The target was serine acetyltransferase from Micrococcales, possibly a single domain of it: MSALYTFLVEWMWGIELPWATTVGPRLRIFHGTGLVVNADARLGADVVLRQGVCIGSRHDGGPSPVIGDGVAFGAASLVLGGIRLGDSSAIGAGAVVLVDVPDHGRMVGNPARLL

The starting design was a minibinder of 94 residues: SNHFRLRKTEKFDPERAERALRELIRLLKRNGWVIEIDPSEFNPDNPSIFEAALFAAVAGAKQPDFDPGDRRELIRAVREIVAAFGGSVKLPFN

Predicted structure:
Amino acid sequence: MSALYTFLVEWMWGIELPWATTVGPRLRIFHGTGLVVNADARLGADVVLRQGVCIGSRHDGGPSPVIGDGVAFGAASLVLGGIRLGDSSAIGAGAVVLVDVPDHGRMVGNPARLL
Amino acid sequence: SNHFRLRKTEKFDPERAERALRELIRLLKRNGWVIEIDPSEFNPDNPSIFEAALFAAVAGAKQPDFDPGDRRELIRAVREIVAAFGGSVKLPFN
Repeated sequence: MSALYTFLVEWMWGIELPWATTVGPRLRIFHGTGLVVNADARLGADVVLRQGVCIGSRHDGGPSPVIGDGVAFGAASLVLGGIRLGDSSAIGAGAVVLVDVPDHGRMVGNPARLL
Repeated sequence: SNHFRLRKTEKFDPERAERALRELIRLLKRNGWVIEIDPSEFNPDNPSIFEAALFAAVAGAKQPDFDPGDRRELIRAVREIVAAFGGSVKLPFN
């Protein structure tokens, strides 16, 4: 039962891989090891991603972030939940962002706070 | 809602994967995208670099201003990476 169910599910779902993430032009990735971006996240233009960055939901099935234009992520930062990061905001390395970030805002720490 | 995941199979072809990755990065760079990979990060046993590159490539191929010839070659490179890992993929574009 399990093996047959797994085979049928992988056959049916593995035929099509949804690439739903909306990403603006000129994405920059520096050392993309460990990078995770949920399919339903939205990224603007000129976003910078680094090693270990996670852009996702807080819970399975929960909403994912909306990332503005020109947002720069420090290495190993996490941005979680249905929050908005404003244009040209900056996320410090290792920061855990759980709240909206204003345009040009700089977030540091865990939990992250606006500077 | 899930991130795309590569799994190495017994049919894994590391030289094919590397060639396709390098072509993918070159095509993205020609169109103003940047993927910086340190040679020490290139590790077929840890496919996260390939997953990041595939993410960028699919995003790039969707851009209306991406060069059409480069877009076709980029899609080919995506399929080559997936095939090098022993799989196949249906993409949401031509």

Let's look at where they met. The target offered a strand edge around Arg28, Ile29 and Phe30, with a loop carrying Trp19 nearby. The binder paired its own strand with that edge through backbone hydrogen bonds from Val34 and Glu36, and laid its second helix against the loop. All the structures and binding effects here were computed, and none was measured. Each trial made several swaps in the best design so far, which we'll call the working design.

## Trial 1

D38E+A56L+Q63D outperformed the starting design in silico and became the working design. On the binder's second helix, Ala56 had scarcely reached target Leu27 and Ile29, whereas leucine packed against both, plausibly filling a hydrophobic gap. In the binder's loops, Glu38 settled against target His31, while Asp63 gave up glutamine's hydrogen bond to the backbone of target Val23. The pose also shifted, pairing binder Asn2 with the backbone of target Trp19, so no single swap could take the credit.

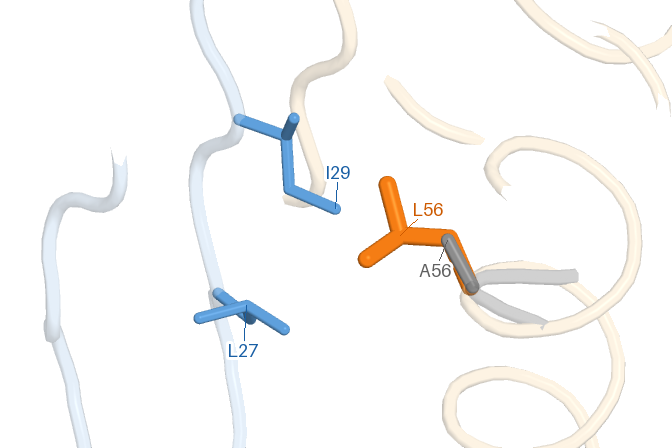
A56L beside target Leu27 and Ile29, with the old binder laid onto the new pose, the old side chain gray, the new one orange and target residues blue. Each close-up shows one of several predicted models, with close polar atoms joined by dashes; the text counts only contacts that most of the models share.

## Trial 2

F55H+L56I+P92G was far inferior by the score, and the variant could not be placed reliably on the target. Binder Phe55 had covered target residues from Leu17 to Val23, Leu56 had met target Leu27 and Ile29, and Pro92 had rested on target Trp19. A more polar ring, a differently branched side chain and a flexible glycine may together have undone that hydrophobic fit.

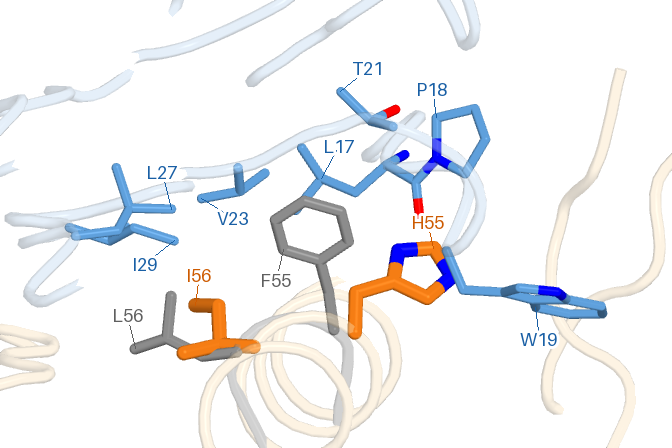
F55H+L56I with target Leu17, Pro18, Trp19, Thr21, Val23, Leu27 and Ile29.

## Trial 3

R5L+V34I+N46Q was predicted to bind more weakly. In the binder's opening loop, Arg5 had formed a salt bridge with target Glu16 and a hydrogen bond to the backbone of target Ile15, and leucine's side chain could supply neither. Binder Ile34 kept valine's strand contacts, and Gln46 lost only a faint touch on target Trp13.

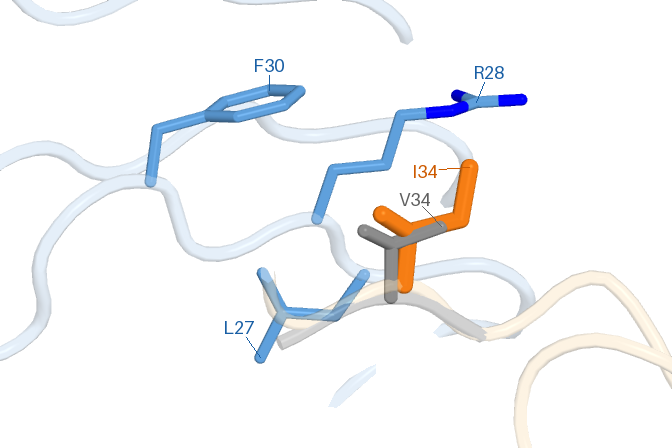
V34I next to target Leu27, Arg28 and Phe30.

## Trial 4

E38P+A52V+A59Q was expected to enhance affinity, and all three swaps were carried forward. Both alanines, on the second helix, had only grazed the target. Now binder Val52 nestled among target Ile15, Leu17, Ile29 and Gly32, while Gln59 lay against target Val23 and hydrogen-bonded to the backbone of target Trp19. Binder Pro38 maintained the contact with target His31. The likely lesson was to match nonpolar bulk to a hydrophobic patch, and an amide to exposed backbone.

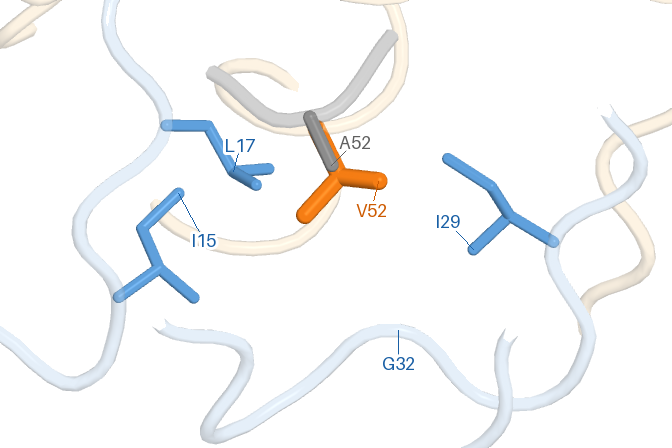
A52V among target Ile15, Leu17, Ile29 and Gly32.

## Trial 5

With V34K+E41L+E51D, the binder underperformed badly in silico. Its loop residue Glu41 had hydrogen-bonded to target His31 and packed against it; leucine met target Thr33 instead. Binder Lys34 preserved the strand pairing but put a positive charge beside target Arg28, and Asp51 lost a light contact with target Ile15. Either the missing hydrogen bond or charge repulsion could have mattered.

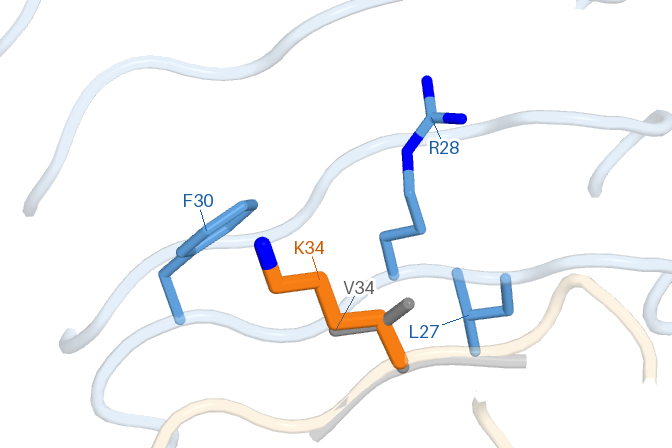
V34K alongside target Leu27, Arg28 and Phe30.

## Trial 6

G32Q+W33R+Q59V was predicted to bind far more weakly, and no dependable complex emerged. Just before the binder's strand, Trp33 had spread over target Pro25, Arg26 and Leu27, with binder Gly32 skimming target Arg26 and Arg28. Arginine probably made a poor substitute for a broad ring near those positive charges. Binder Val59 also lacked the amide that had bonded to target Trp19.

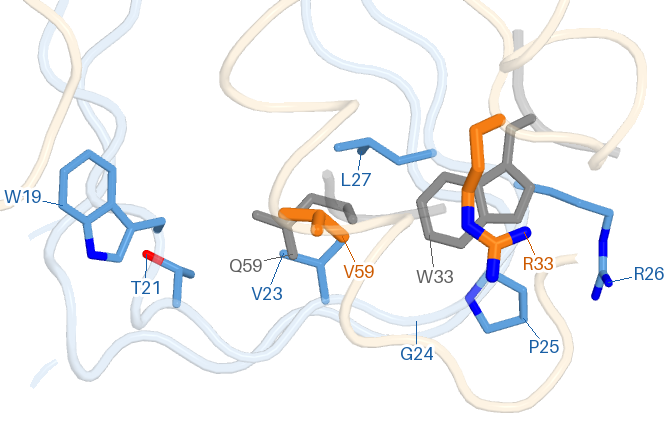
W33R+Q59V with target Trp19, Thr21 and the stretch from Val23 to Leu27.

## Trial 7

H3F+L56I+P92M proved greatly inferior by the score, leaving the binding arrangement uncertain. Binder His3 had only brushed the target's Trp19 loop, whereas Leu56 and Pro92 had made firm contacts. Those two positions had changed together in trial 2 as well, so both were suspects, but their effects could not be separated.

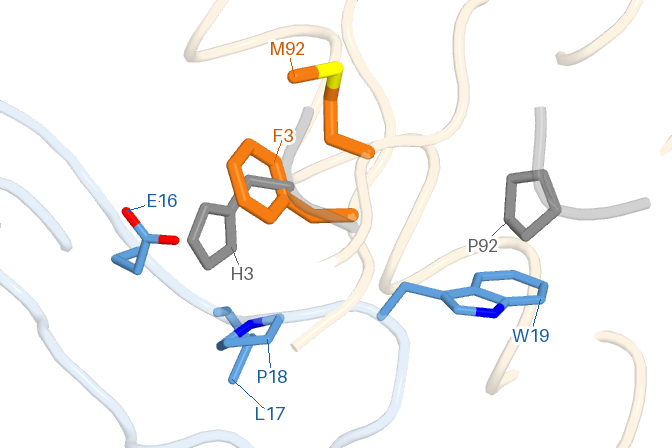
H3F+P92M near target Glu16, Leu17, Pro18 and Trp19.

## Trial 8

R5N+I35V+P38Y left predicted affinity about the same, and the working design stayed. Binder Tyr38 added a hydrogen bond to target His31, Asn5 lost arginine's bond to the backbone of target Ile15, and Val35 touched target Ile29 as lightly as isoleucine had. Gain and loss may have cancelled, or Arg5 may have mattered less than trial 3 suggested.

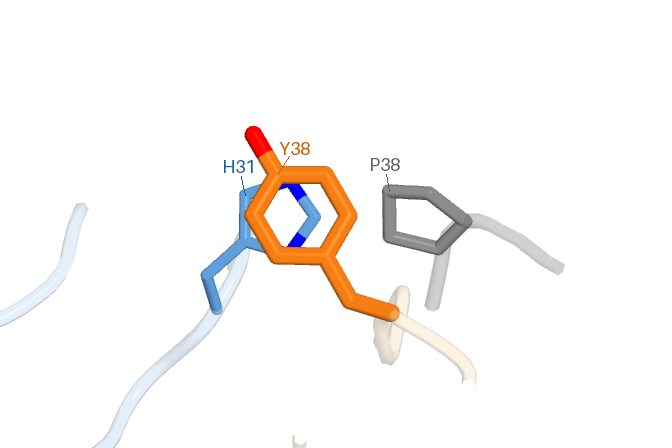
P38Y beside target His31.

## Trial 9

F4Y+I35V+D63M was expected to reduce affinity. Yet binder Met63 gained packing against target Gly24 and Pro25, Asp65 formed a salt bridge with target Arg26, and Tyr4 stayed on target Trp19. Binder Val35 still hardly reached target Ile29. Val52 on the helix did lose target Leu17, but the contacts offered no clear explanation.

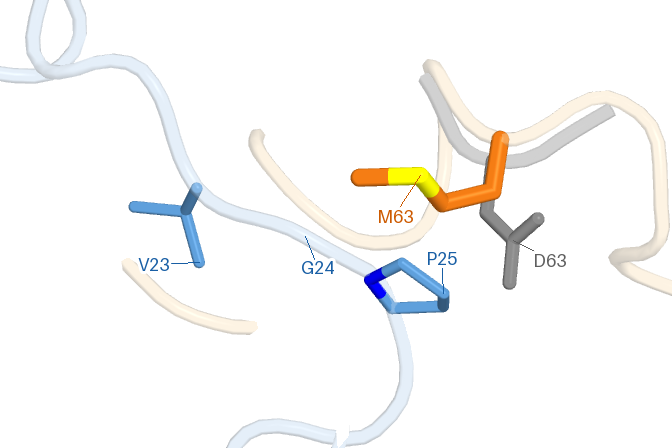
D63M with target Val23, Gly24 and Pro25.

## Trial 10

G32M+E41K+P92Q underperformed the working design in silico by a wide margin. Binder Met32 gained contacts with target Arg26 and Arg28, but Lys41 left target His31 for Thr33, and Gln92 came off target Trp19. The pose shifted, breaking the hydrogen bonds from binder Asn2 and Arg5 to the target's backbone and separating Val52 from target Ile29. Scattered losses apparently outweighed a local gain.

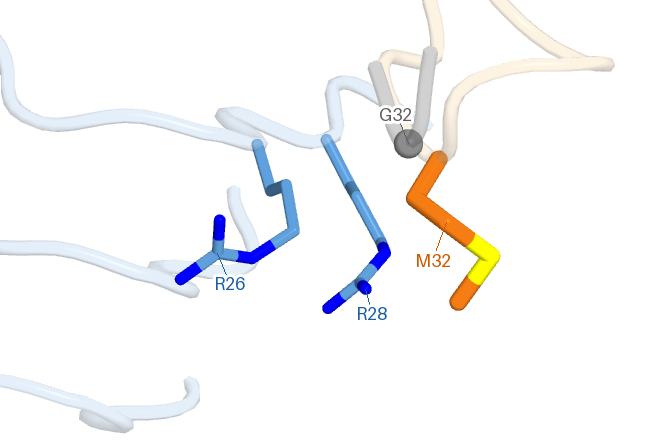
G32M near target Arg26 and Arg28.

## Trial 11

For F4V+I35A+P38Q, the prediction was much weaker binding, with no trustworthy placement. Binder Phe4 had leaned on target Trp19, Ile35 had grazed target Ile29, and Pro38 had met target His31. Since position 38 had already accepted very different residues, shrinking the two hydrophobic side chains seemed the likelier cause.

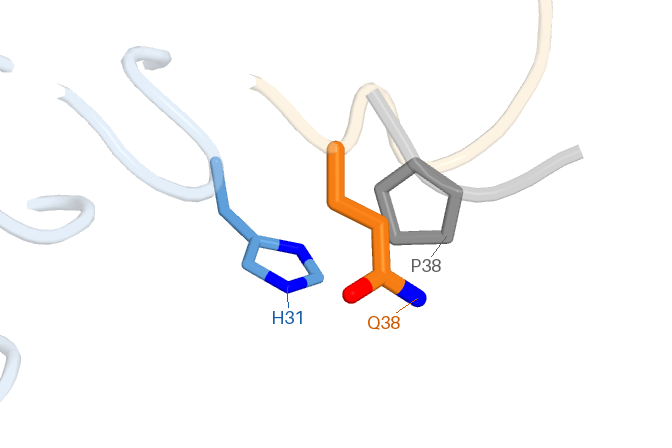
P38Q next to target His31.

## Trial 12

N31H+E36D+P38T came out roughly level by the score and was not adopted. Binder Asp36 retained the backbone bonds to target Ile29 and His31 and the packing against Phe30, suggesting that glutamate's extra length was dispensable. Binder Thr38 eased away from target His31, while the new histidine on the first helix, like the asparagine before it, only skimmed target Arg26.

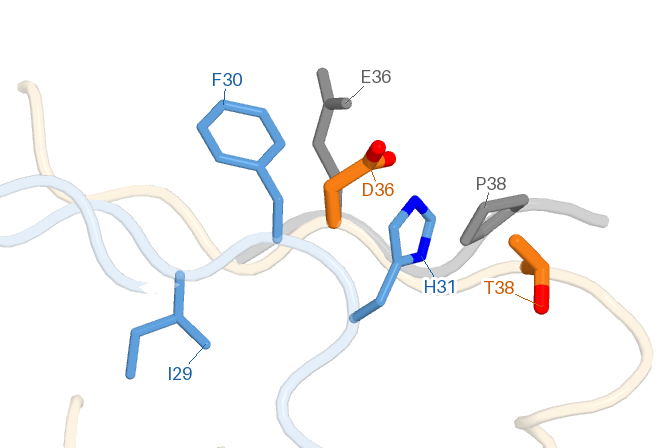
E36D+P38T along target Ile29, Phe30 and His31.

## Trial 13

F4Q+I35K+P92I was expected to reduce affinity sharply, and its position on the target was unresolved. The swaps removed binder Phe4 and Pro92, both of which had rested against target Trp19, and put a charge on the strand where Ile35 had approached target Ile29. As in trial 11, the loss of well-fitting nonpolar surface was a reasonable guess.

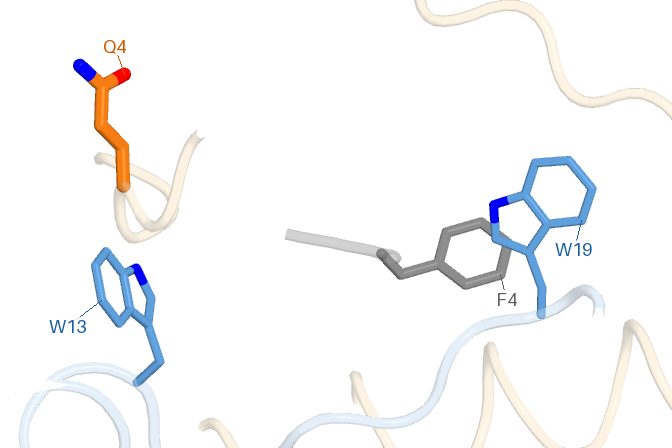
F4Q with target Trp13 and Trp19.

## Trial 14

N2S+F55Y+L56A underperformed in silico. Binder Ser2 kept the backbone pairing with target Trp19, though another hydrogen bond to that residue went, and Tyr55 covered target Leu17, Pro18 and Trp19 just as phenylalanine had. The clearest change was at binder position 56, where alanine no longer reached target Leu27 and Ile29, presumably reopening the gap filled in trial 1.

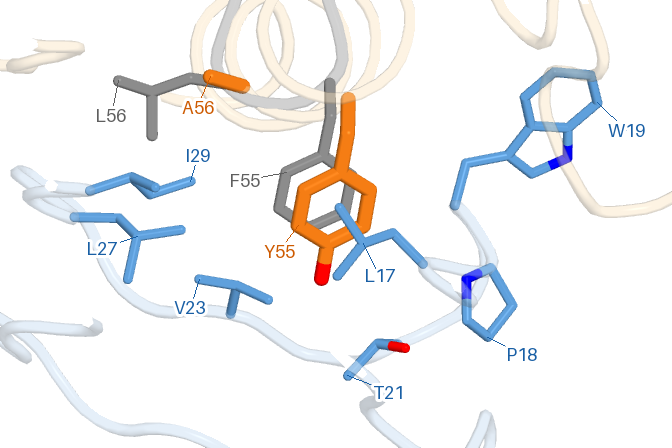
F55Y+L56A amid target Leu17, Pro18, Trp19, Thr21, Val23, Leu27 and Ile29.

## Trial 15

V34I+Q59A+D65E was inferior by the score. Binder Ala59 still touched target Val23 but lost the hydrogen bond to target Trp19, and Phe55 slipped off that tryptophan too. A new salt bridge from binder Glu65 to target Arg26 seemingly did not compensate. Binder Ile34 kept the strand contacts, as in trial 3, so any cost of its own remained unclear.

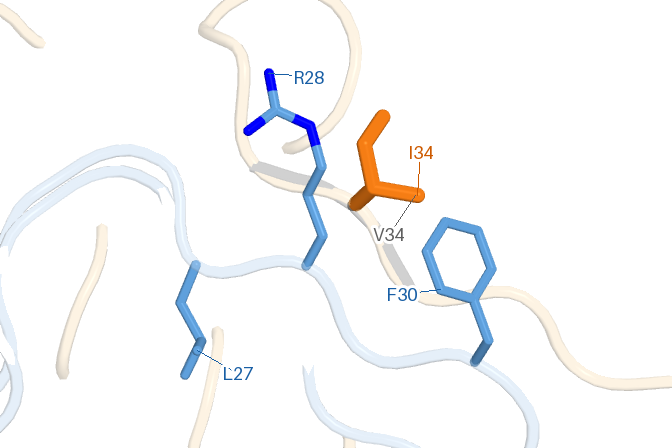
V34I with target Leu27, Arg28 and Phe30.

## Trial 16

P38N+E41T+S48V was predicted to bind a great deal more weakly. Binder Asn38 gained a hydrogen bond with target His31, and Val48, on the second helix, traded light contacts around target Gly14 for packing against target Thr33. But the short Thr41 lost glutamate's hold on target His31. Taken with trials 5 and 10, that pointed toward binder Glu41 as an anchor.

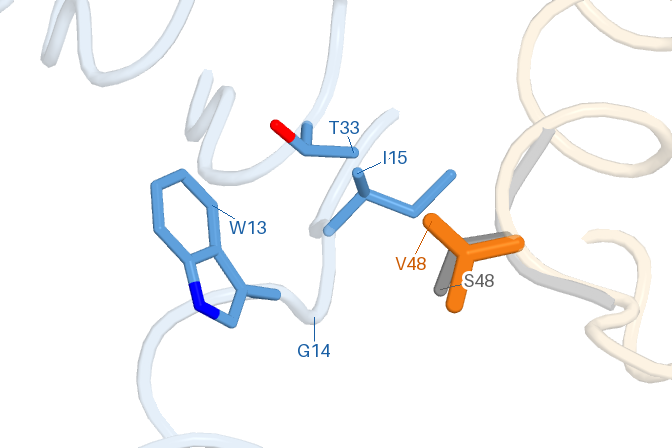
S48V near target Trp13, Gly14, Ile15 and Thr33.

## Trial 17

V34L+I35L+V78A was predicted to bind more tightly and became the working design. Binder Leu34 preserved the backbone pairing and the packing against target Arg28 and Phe30, while Leu35 settled onto target Ile29, which isoleucine had only brushed. Leucine branches farther from the backbone, and that shape may have fitted better here. Binder His3 also gained contact with target Glu16. Position 78, on the third helix, made no lasting target contact before or after, though an indirect effect was possible.

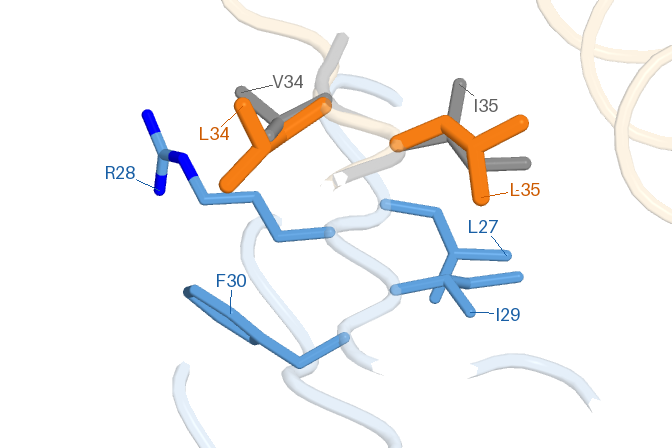
V34L+I35L along target Leu27, Arg28, Ile29 and Phe30.

## Trial 18

N2F+W33Q+E41V heavily underperformed in silico and yielded no convincing complex. Binder Asn2 had paired with the backbone of target Trp19, Trp33 had covered target Pro25 through Leu27, and Glu41 had bonded to target His31. Losing the ring and the carboxylate that flanked the binder's strand probably removed support from both ends.

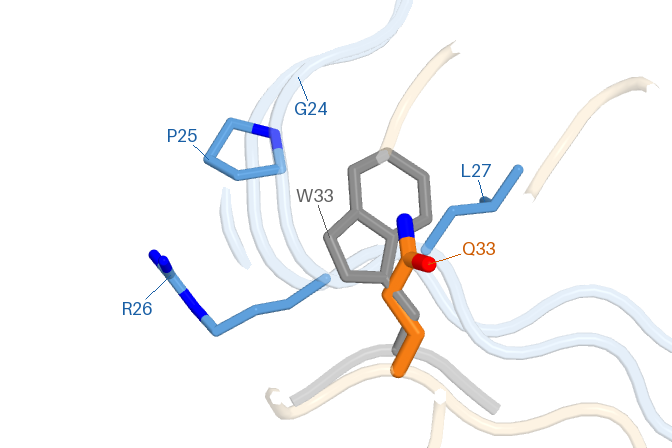
W33Q beside target Gly24, Pro25, Arg26 and Leu27.

## The final design and the target's preferences

The best design came from trial 17 and was far superior to the start by the score. It carried V34L+I35L+D38P+A52V+A56L+A59Q+Q63D+V78A, and its interface was predicted with confidence.

Its sequence was: SNHFRLRKTEKFDPERAERALRELIRLLKRNGWLLEIPPSEFNPDNPSIFEVALFLAVQGAKDPDFDPGDRRELIRAAREIVAAFGGSVKLPFN

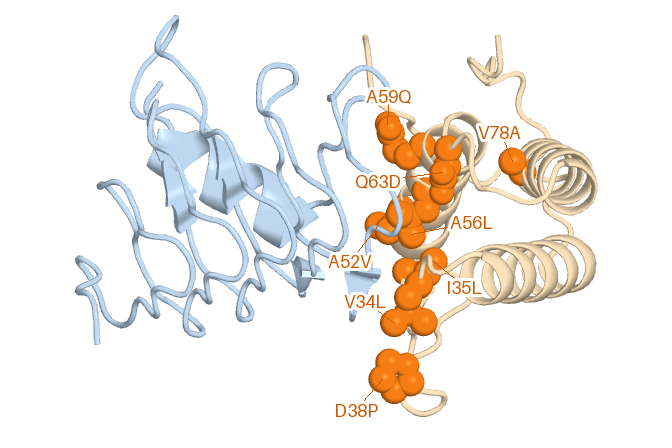
The whole final complex, with the target pale blue, the binder pale orange and side chains that differ from the start as orange spheres.

So what did this target want? Because swaps always came in groups, each preference is an inference. The predictions favored a binder strand paired to the backbone of target Leu27, Ile29 and His31, with leucines at binder positions 34 and 35 and glutamate or aspartate at 36. On either side, they favored the broad ring of binder Trp33 and the hydrogen bond from Glu41 to target His31. Binder position 38 was more permissive.

On the binder's second helix, they favored hydrophobic Val52 and Leu56 around target Ile29, aromatic Phe55 against the target's Trp19 loop, and Gln59 reaching that loop's backbone. Binder Phe4 and Pro92 added nonpolar rings against target Trp19, and Asn2 paired with its backbone.

The predictions argued against replacing binder Phe4, Trp33, Glu41, Leu56, Gln59 or Pro92, since every variant that did so fared worse, and against positive charges at binder positions 33 to 35. Extra contacts at the rim, such as a salt bridge to target Arg26, did not improve predicted binding when central contacts were lost along the way.